The target, 6,7-dimethyl-8-ribityllumazine synthase from Bacteroidales: MSTILNTNGTALQVPQLMPQADGRFIIITADWNPKVTYALRDGATDVLEKAGVKPENIVCLSVPGTVELVNAAAVAIDSVKNGMPTAAVIVIGCVIRGDTPHFDYVCQIAAQGTAELNAKGKAPVIFGVLTVDNLQQALDRAGGVLGNKGAEAACAAIYMANFPHLL

The starting binder, a nanobody (VHH): EVQLVESGGGVVQPGGSLRLSCAASGSIHSDNKMAWYRQAPGKQRELVALIFSYGGTDSADSVKGRFTISRVNAKDTVYLQMNSLRPEDTALYYCYMRQYSGGYSENYWGQGTLVTVSS

Computed backbone of the complex, before any changes:
Amino acid sequence: MSTILNTNGTALQVPQLMPQADGRFIIITADWNPKVTYALRDGATDVLEKAGVKPENIVCLSVPGTVELVNAAAVAIDSVKNGMPTAAVIVIGCVIRGDTPHFDYVCQIAAQGTAELNAKGKAPVIFGVLTVDNLQQALDRAGGVLGNKGAEAACAAIYMANFPHLL
Amino acid sequence: EVQLVESGGGVVQPGGSLRLSCAASGSIHSDNKMAWYRQAPGKQRELVALIFSYGGTDSADSVKGRFTISRVNAKDTVYLQMNSLRPEDTALYYCYMRQYSGGYSENYWGQGTLVTVSS
Repeated sequence: MSTILNTNGTALQVPQLMPQADGRFIIITADWNPKVTYALRDGATDVLEKAGVKPENIVCLSVPGTVELVNAAAVAIDSVKNGMPTAAVIVIGCVIRGDTPHFDYVCQIAAQGTAELNAKGKAPVIFGVLTVDNLQQALDRAGGVLGNKGAEAACAAIYMANFPHLL
Repeated sequence: EVQLVESGGGVVQPGGSLRLSCAASGSIHSDNKMAWYRQAPGKQRELVALIFSYGGTDSADSVKGRFTISRVNAKDTVYLQMNSLRPEDTALYYCYMRQYSGGYSENYWGQGTLVTVSS
């Protein structure tokens, strides 16, 4: 059992990866707000390692900001390296509301882009992007008092990597 | 460019204890995490214990309550305290590090240290 708490304060149940679902778990992290996004990435990698994903199949990459997550994920969902296909993609970002409407547009680009990629029915793209009003809200959800949203995203990634093999 | 050197392995009787250590050297970044893995003859490598990014630790169910991972010296050294050893704990024990350079990661492994539990 994992000691990582989810956002409601309960213990996070880390699913086990099915042998048939073995593949690359690609974590794409926005470098903007790195104190938050790197903590989310760390929560995600902790979960993947605990779940038995081989270290060589945990791929960490970065992009400049949340807007770039969509293109990087689009490239990643079809990627194969050394014969190993993509099992899941986790996009990680942090968008903090400012005093202009750019917050809303950045959030919409990321959410709509992720939805479009997932509708293709290829490797799942897990939305690990925090959209918050201030830095403290982000820190609380990136390993603070409300758990780690990146860890939750990795749990979802494992579930969705397993999903095609349950049909 | 990171080297991990394990030590402390050996032969011990069932019920005994051993303390493994792993020293990391080279281009060590502060943004890293370390773990212990093991591989018994004829089996796949398995996670034994890890230090979570937030500082907490966990051990595999098969060793929970008996093995404890700890980290010291600005996180460049990790230990595995192994108590109440059993014959099924016989394996080659590997130190592992994942370290980050920005959003990218690199994995490093030690050469392994052998632990044999036999009467």

The site on the target is largely helical, with Tyr38, Arg41, Asp42, Thr45, Asp46, Glu49 and Lys50 forming a highly charged face. It also takes in Pro55, Glu56 and a strand carrying Ile58, Cys60, Leu61 and Ser62. Residues are numbered sequentially along each chain, without an antibody numbering scheme.

All structures and outcomes here are computed, and none has been checked by experiment. Each trial changes the baseline, meaning the best design so far, and is compared with it.

Q: In the binder's CDR3, Gly103 makes backbone hydrogen bonds to the target's Tyr38 and Leu61. What does G103S do?

A: It is predicted to be tolerated, with no clear gain, so the baseline stays. Ser103 pairs its backbone with the target's Ser62 instead. Binder Thr57 gains a backbone bond to target Met1, while several CDR3 contacts disappear, including the salt bridge from Arg98 to target Glu49. The loop seems to trade one arrangement for another of similar quality.

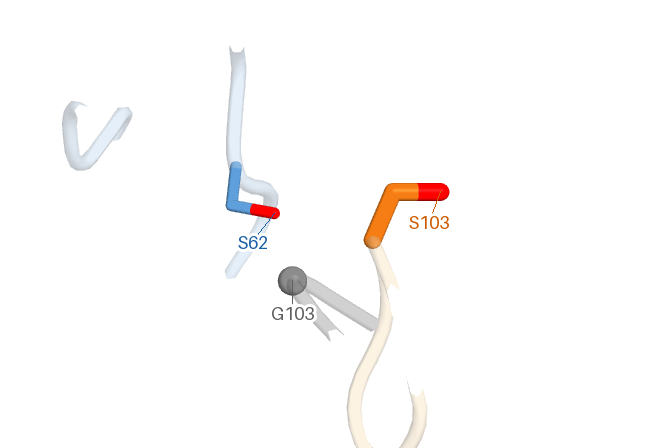
G103S near target Ser62, with the old binder laid onto the new pose, the old side chain in gray, the new one in orange and target residues in blue. Throughout, dashed lines are the polar contacts of just the one model drawn; the text follows the consensus of the predictions, so the two can differ.

Q: Asp58, in the binder's CDR2, forms a salt bridge with the target's Lys50. How does D58M fare?

A: This substitution is predicted to be damaging and is dropped. Met58 packs against Lys50 but cannot pair with its charge. Contact with the lysine's hydrocarbon stem is probably a poor replacement for the salt bridge.

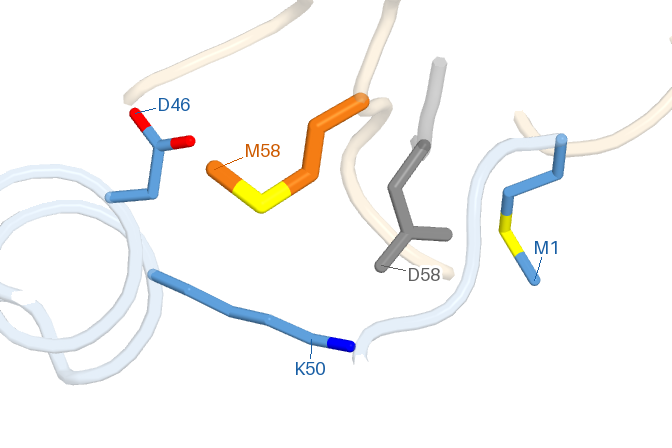
D58M with target Met1, Asp46 and Lys50.

Q: In CDR3, binder Tyr100 rests against target Arg41 and Cys60 and hydrogen-bonds to Thr45, while binder Ser105 also lies against Cys60. What follows from Y100R together with S105D?

A: The pair is predicted to be severely damaging, and the baseline is unchanged. Arg100 loses the tyrosine's contacts and brings a positive charge close to target Arg41. Asp105 still touches Cys60 and adds a backbone bond to it. Lost aromatic packing and charge repulsion at position 100 are plausible causes, although this trial cannot separate the substitutions.

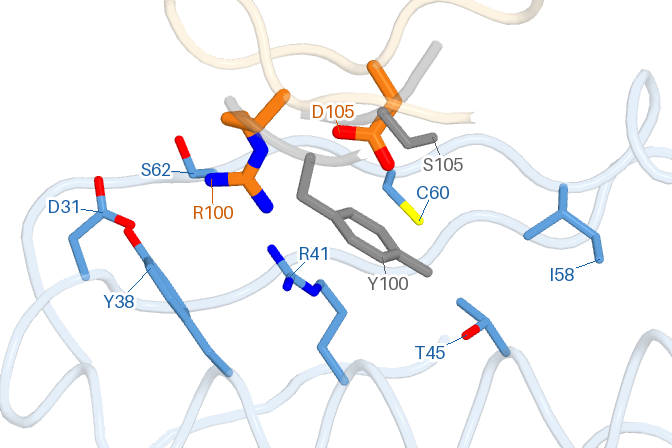
Y100R and S105D with target residues including Arg41, Thr45 and Cys60.

Q: The binder's Asp31, in CDR1, forms a salt bridge with target Arg41 but also sits near the like-charged Asp42. Binder Asp58 pairs with target Lys50. What happens with D31M plus D58G?

A: The combination is predicted to be very damaging and is discarded. The complex cannot be modelled reliably, so there are no new contacts to read. Removing both acidic partners of the target's basic residues may explain this, but the share of each is unknown.

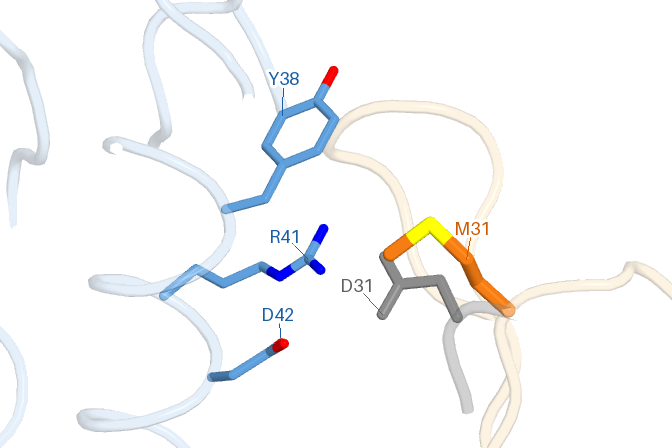
The D31M substitution with target Tyr38, Arg41 and Asp42.

Q: In CDR2, binder Ser53 only grazes target Asp42, and binder Tyr54 has no consistent partner. What is the effect of S53T with Y54R?

A: Together they are predicted to be tolerated, leaving the design about level, and neither is kept. Thr53 packs against target Asp42, while Arg54 forms a salt bridge with it and touches Ala39. These additions bring no clear benefit, perhaps because an exposed salt bridge barely repays the cost of displacing water.

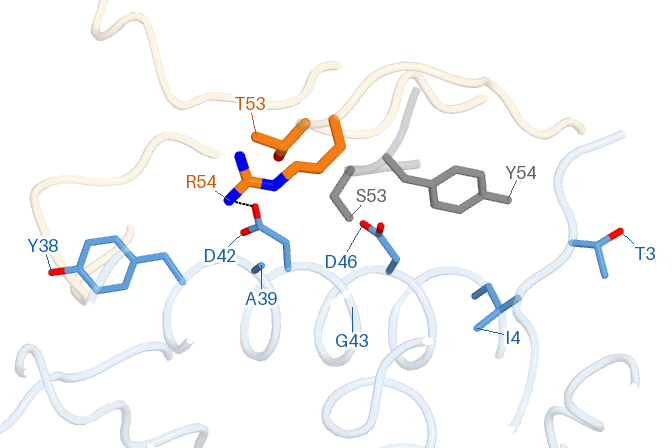
S53T and Y54R with target residues including Tyr38, Ala39 and Asp42.

Q: Binder Tyr100 contacts the target's Arg41, Thr45 and Cys60. How does Y100D perform on its own?

A: It is predicted to be highly damaging, and the tyrosine stays. No dependable binding arrangement emerges. Aspartate could in principle attract Arg41, yet it fares badly, as did the design carrying arginine here. This suggests that the position needs the ring's broad packing surface more than either charge.

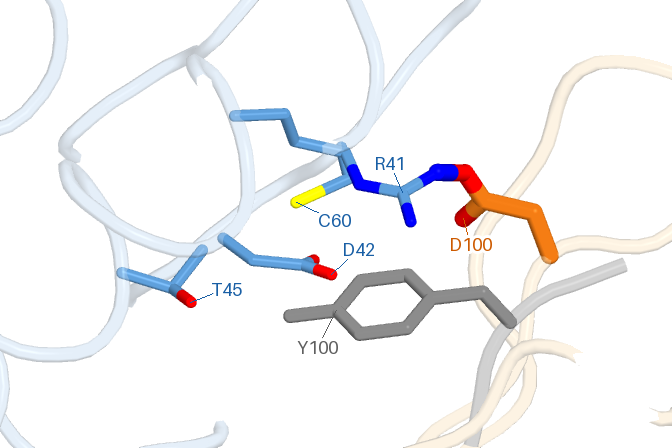
Y100D with target Arg41, Asp42, Thr45 and Cys60.

Q: At the base of CDR3, binder Tyr96 packs against target Pro55. What does Y96M change?

A: The substitution is predicted to be tolerated but offers no real improvement, so it is not adopted. Met96 keeps the Pro55 contact. Binder Leu50 gains packing against target Glu49, and binder Arg98 loses its hydrogen bond to the Pro55 backbone. A flexible nonpolar side chain can apparently cover the proline about as well as tyrosine.

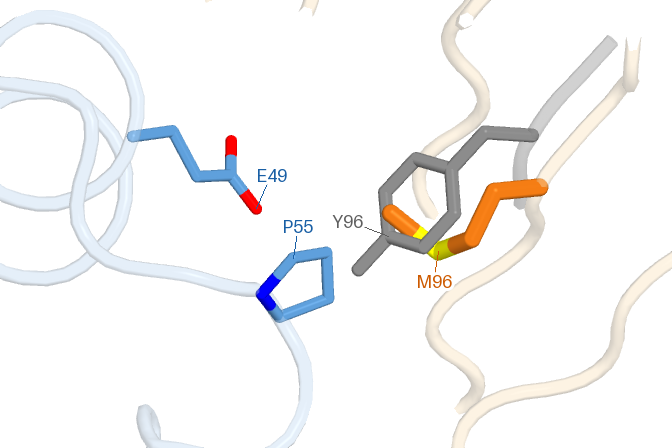
Y96M with target Glu49 and Pro55.

Q: Binder Asp31 pairs with target Arg41 near Asp42, and binder Ser105 touches target Cys60. What comes of D31H with S105M?

A: These substitutions are predicted to be strongly damaging and are rejected. The model finds no placement of the binder that can be trusted. Histidine removes the negative charge facing Arg41, and methionine may crowd the target strand. Both designs that replace Asp31 fare very poorly, which hints at its value, but each carries another substitution.

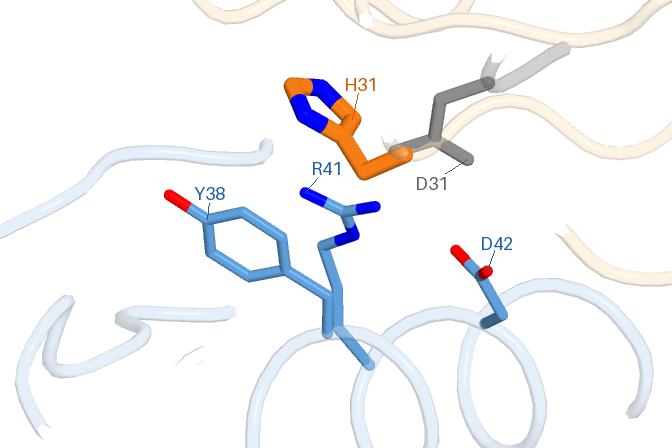
The D31H substitution with target Tyr38, Arg41 and Asp42.

Q: In CDR3, the backbone of binder Gly102 hydrogen-bonds to target Arg41, and binder Asn107 hydrogen-bonds to the backbone of target Pro55. How do G102I and N107L fare together?

A: They are predicted to be advantageous, and both enter the baseline. Leu107 packs against target Pro55 and Glu56, while Ile102 only brushes the target's Asp31, Tyr38 and Ser62. Binder Tyr37 and Tyr96 gain hydrogen bonds to target Glu49 as Arg98 loses its salt bridge there, and binder Tyr104 and Ser105 lose some packing on the strand. Leucine's nonpolar surface may suit the proline, or isoleucine may reshape the loop, so the credit belongs to the pair.

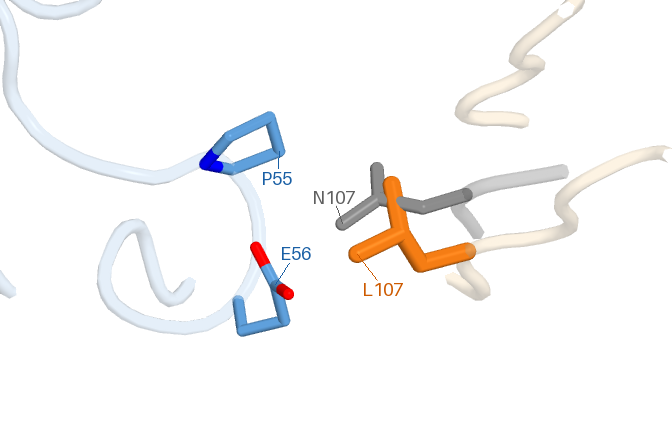
The N107L substitution with target Pro55 and Glu56.

Q: Binder Tyr96 now packs against target Glu49 and Pro55 and hydrogen-bonds to Glu49, while the backbone of binder Gly103 bonds to target Ser62. What do Y96I and G103T do?

A: The result is predicted to be markedly damaging, so neither is retained. Ile96 touches Pro55 but loses Glu49. Thr103 keeps only part of the bonding to Ser62, and binder Arg98 no longer packs against target Cys60. Both new side chains branch close to the backbone and might strain CDR3, though either could be responsible.

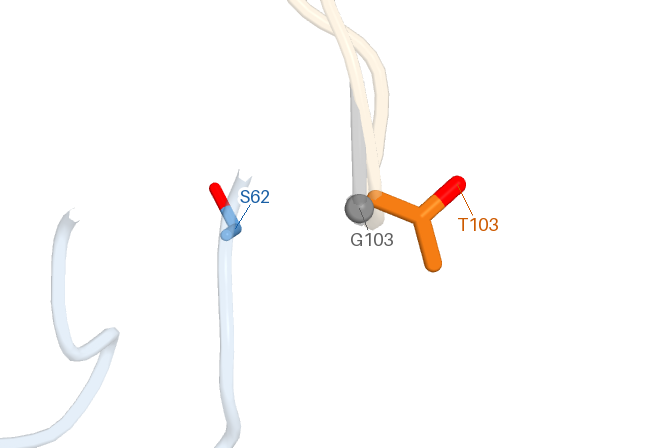
The G103T substitution with target Ser62.

Q: Binder Leu107 lies against target Pro55 and Glu56. What is the effect of L107F?

A: Phenylalanine is predicted to be tolerated, with little overall change, and leucine remains in the baseline. Phe107 touches Glu56 but not Pro55, and binder Tyr37 and Tyr96 lose their contacts with target Glu49. The position seems to accept a larger hydrophobic group, and those Glu49 contacts may contribute little.

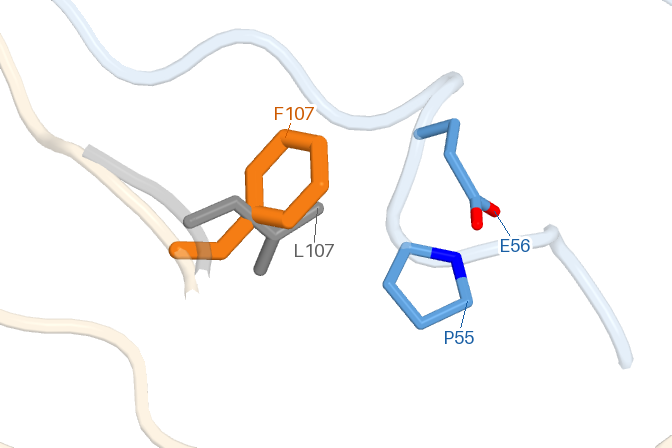
L107F with target Pro55 and Glu56.

Q: Binder Tyr96 still contacts target Pro55 and hydrogen-bonds to Glu49. How does Y96H turn out?

A: Histidine is predicted to be advantageous and joins the baseline. His96 keeps the packing against Pro55 and gives up the Glu49 contacts, so the contacts alone do not explain the gain. A compact ring may simply fit better. The result also makes the loss of Glu49 an unlikely explanation for the damage in the Y96I and G103T trial.

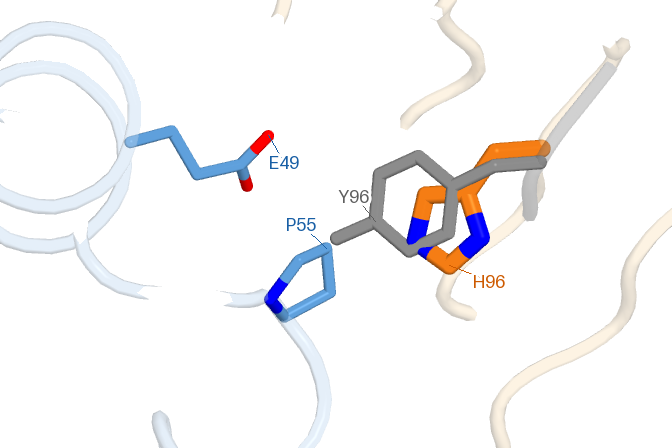
Y96H with target Glu49 and Pro55.

Q: Binder Tyr100 packs against target Arg41 and Cys60, and binder Ile102 lightly touches the target's Asp31, Tyr38 and Ser62. What happens with Y100W and I102Y?

A: This pair is predicted to be damaging and is set aside. Trp100 keeps the same packing partners, Tyr102 only skims target Asp31, and binder Arg45 gains a salt bridge with target Glu56. The contacts offer no obvious cause. The extra bulk may fit the loop poorly, but neither substitution is tested alone.

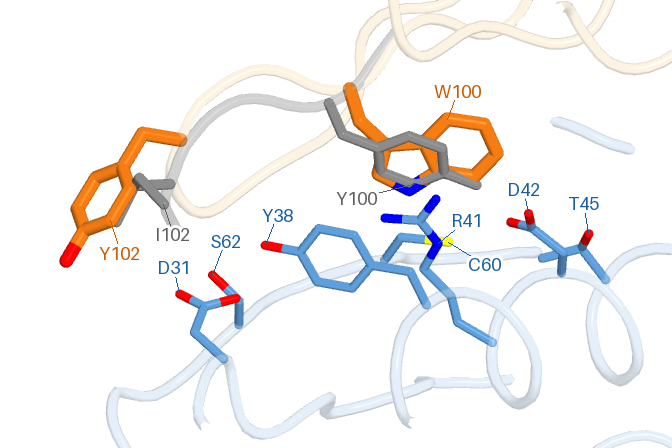
Y100W and I102Y with target residues including Asp31, Arg41 and Cys60.

Q: Binder Asp58 now packs against target Asp46 and Lys50, forming a salt bridge with the lysine while sitting near the aspartate's like charge. How does D58T fare?

A: It is predicted to be damaging, so Asp58 stays. Thr58 keeps both packing contacts and hydrogen-bonds to Asp46, but the salt bridge is gone, as is binder Leu50's contact with Asp46. Every replacement tried at position 58 removes the charge and accompanies a poorer design, suggesting that attraction to Lys50 outweighs repulsion from Asp46.

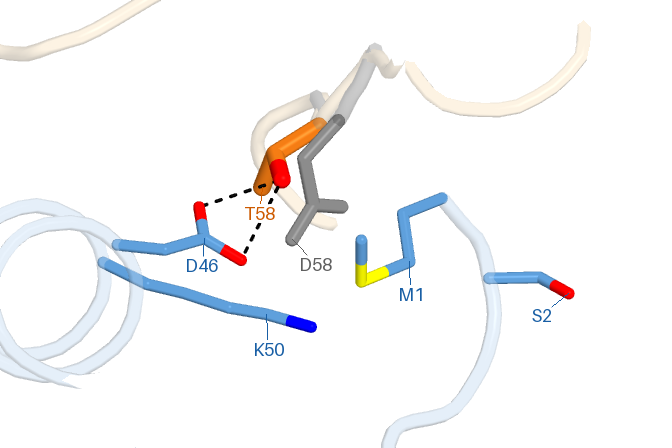
D58T with target Met1, Ser2, Asp46 and Lys50.

Q: Gly55, in the binder's CDR2, has no stable contact with the target. What does G55A do?

A: The substitution is predicted to be advantageous and is carried into the baseline. Ala55 packs against target Asp42. Binder Phe52 gains packing against target Thr45 and Asp46, and binder Leu50 against Glu49, although binder Lys33 loses its hydrogen bond to Thr45. The added methyl group probably fills a small gap and helps CDR2 settle against the helix.

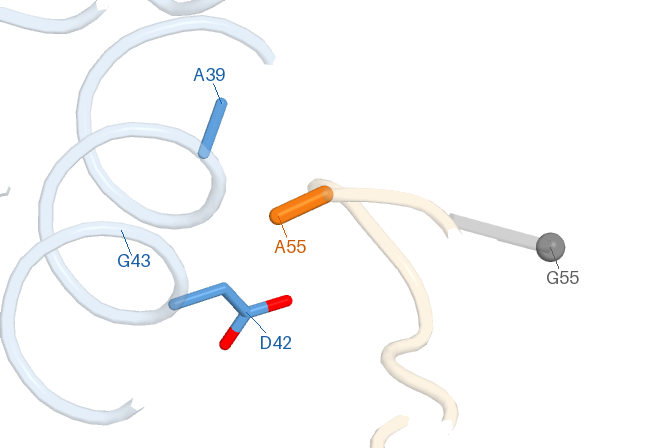
G55A near target Ala39, Asp42 and Gly43, with the old binder laid onto the new pose.

Q: In CDR3, binder Tyr104 makes only glancing contact with target Cys60, Leu61 and Ser62. What follows from Y104R?

A: Arginine is predicted to be severely damaging, and the baseline stands. Arg104 packs against Leu61 but places its positive charge near the target's Arg24 and Lys81. Binder Leu50, Phe52 and Tyr54 also lose some packing on the helix. Repulsion probably disturbs the wider interface, so even a position with little direct contact can be sensitive to charge.

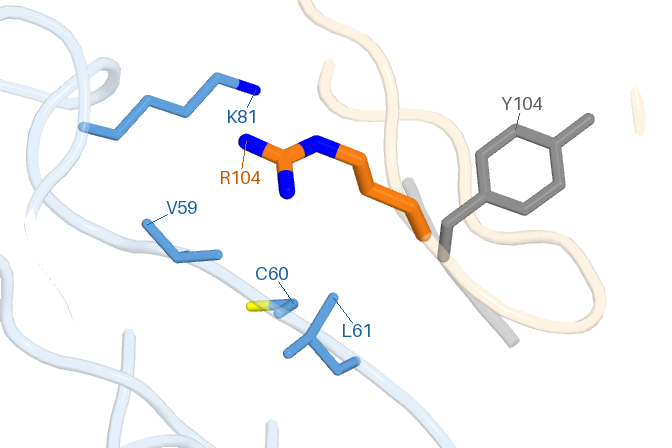
Y104R with target Val59, Cys60, Leu61 and Lys81.

The best design overall carries G55A, Y96H, G102I and N107L. Its interface is modelled with confidence and is predicted to be far better than that of the starting nanobody.

Its sequence: EVQLVESGGGVVQPGGSLRLSCAASGSIHSDNKMAWYRQAPGKQRELVALIFSYAGTDSADSVKGRFTISRVNAKDTVYLQMNSLRPEDTALYYCHMRQYSIGYSELYWGQGTLVTVSS

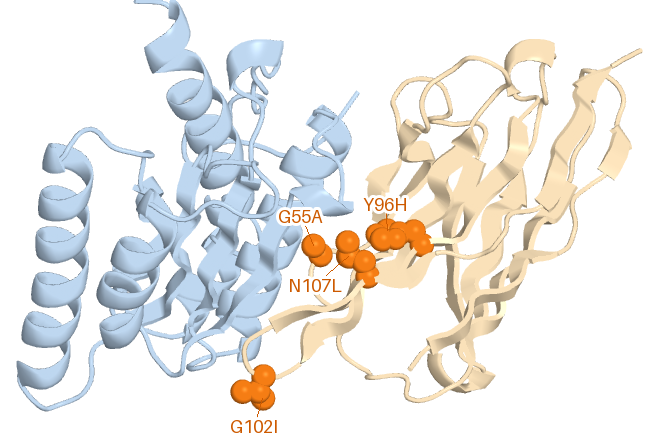
The whole final complex, with the target in pale blue, the binder in pale orange and the side chains that differ from the start as orange spheres.

Against this target, the predictions favor a binder that meets the helix with complementary charges and close packing. The best support is for an acidic residue at binder position 58, facing target Lys50. Binder Asp31 pairs with target Arg41 and looks worth keeping, though it is never changed alone, and the untested Lys33 pairs with target Glu49. Binder Leu50, Phe52 and Tyr54 cover the helix, helped by a small alanine at position 55 against target Asp42.

In CDR3, the predictions favor tyrosine at position 100, lying against target Arg41 and Cys60. Binder Arg98, Gly103 and Ser105 hydrogen-bond along the target strand, with serine also tolerated at 103 in the starting design. Around target Pro55 and Glu56, the favored choices are histidine at 96 and a hydrophobic residue at 107, alongside the framework's Tyr37 and Trp109. Leu107 earns its place jointly with Ile102.

The predictions argue against neutralizing binder position 58, putting a charged residue at 100, or placing a positive charge at 104 near target Arg24 and Lys81. They also disfavor the combinations of larger rings at 100 and 102 and of β-branched residues at 96 and 103. An added hydrogen bond or salt bridge does not by itself ensure a better predicted interface.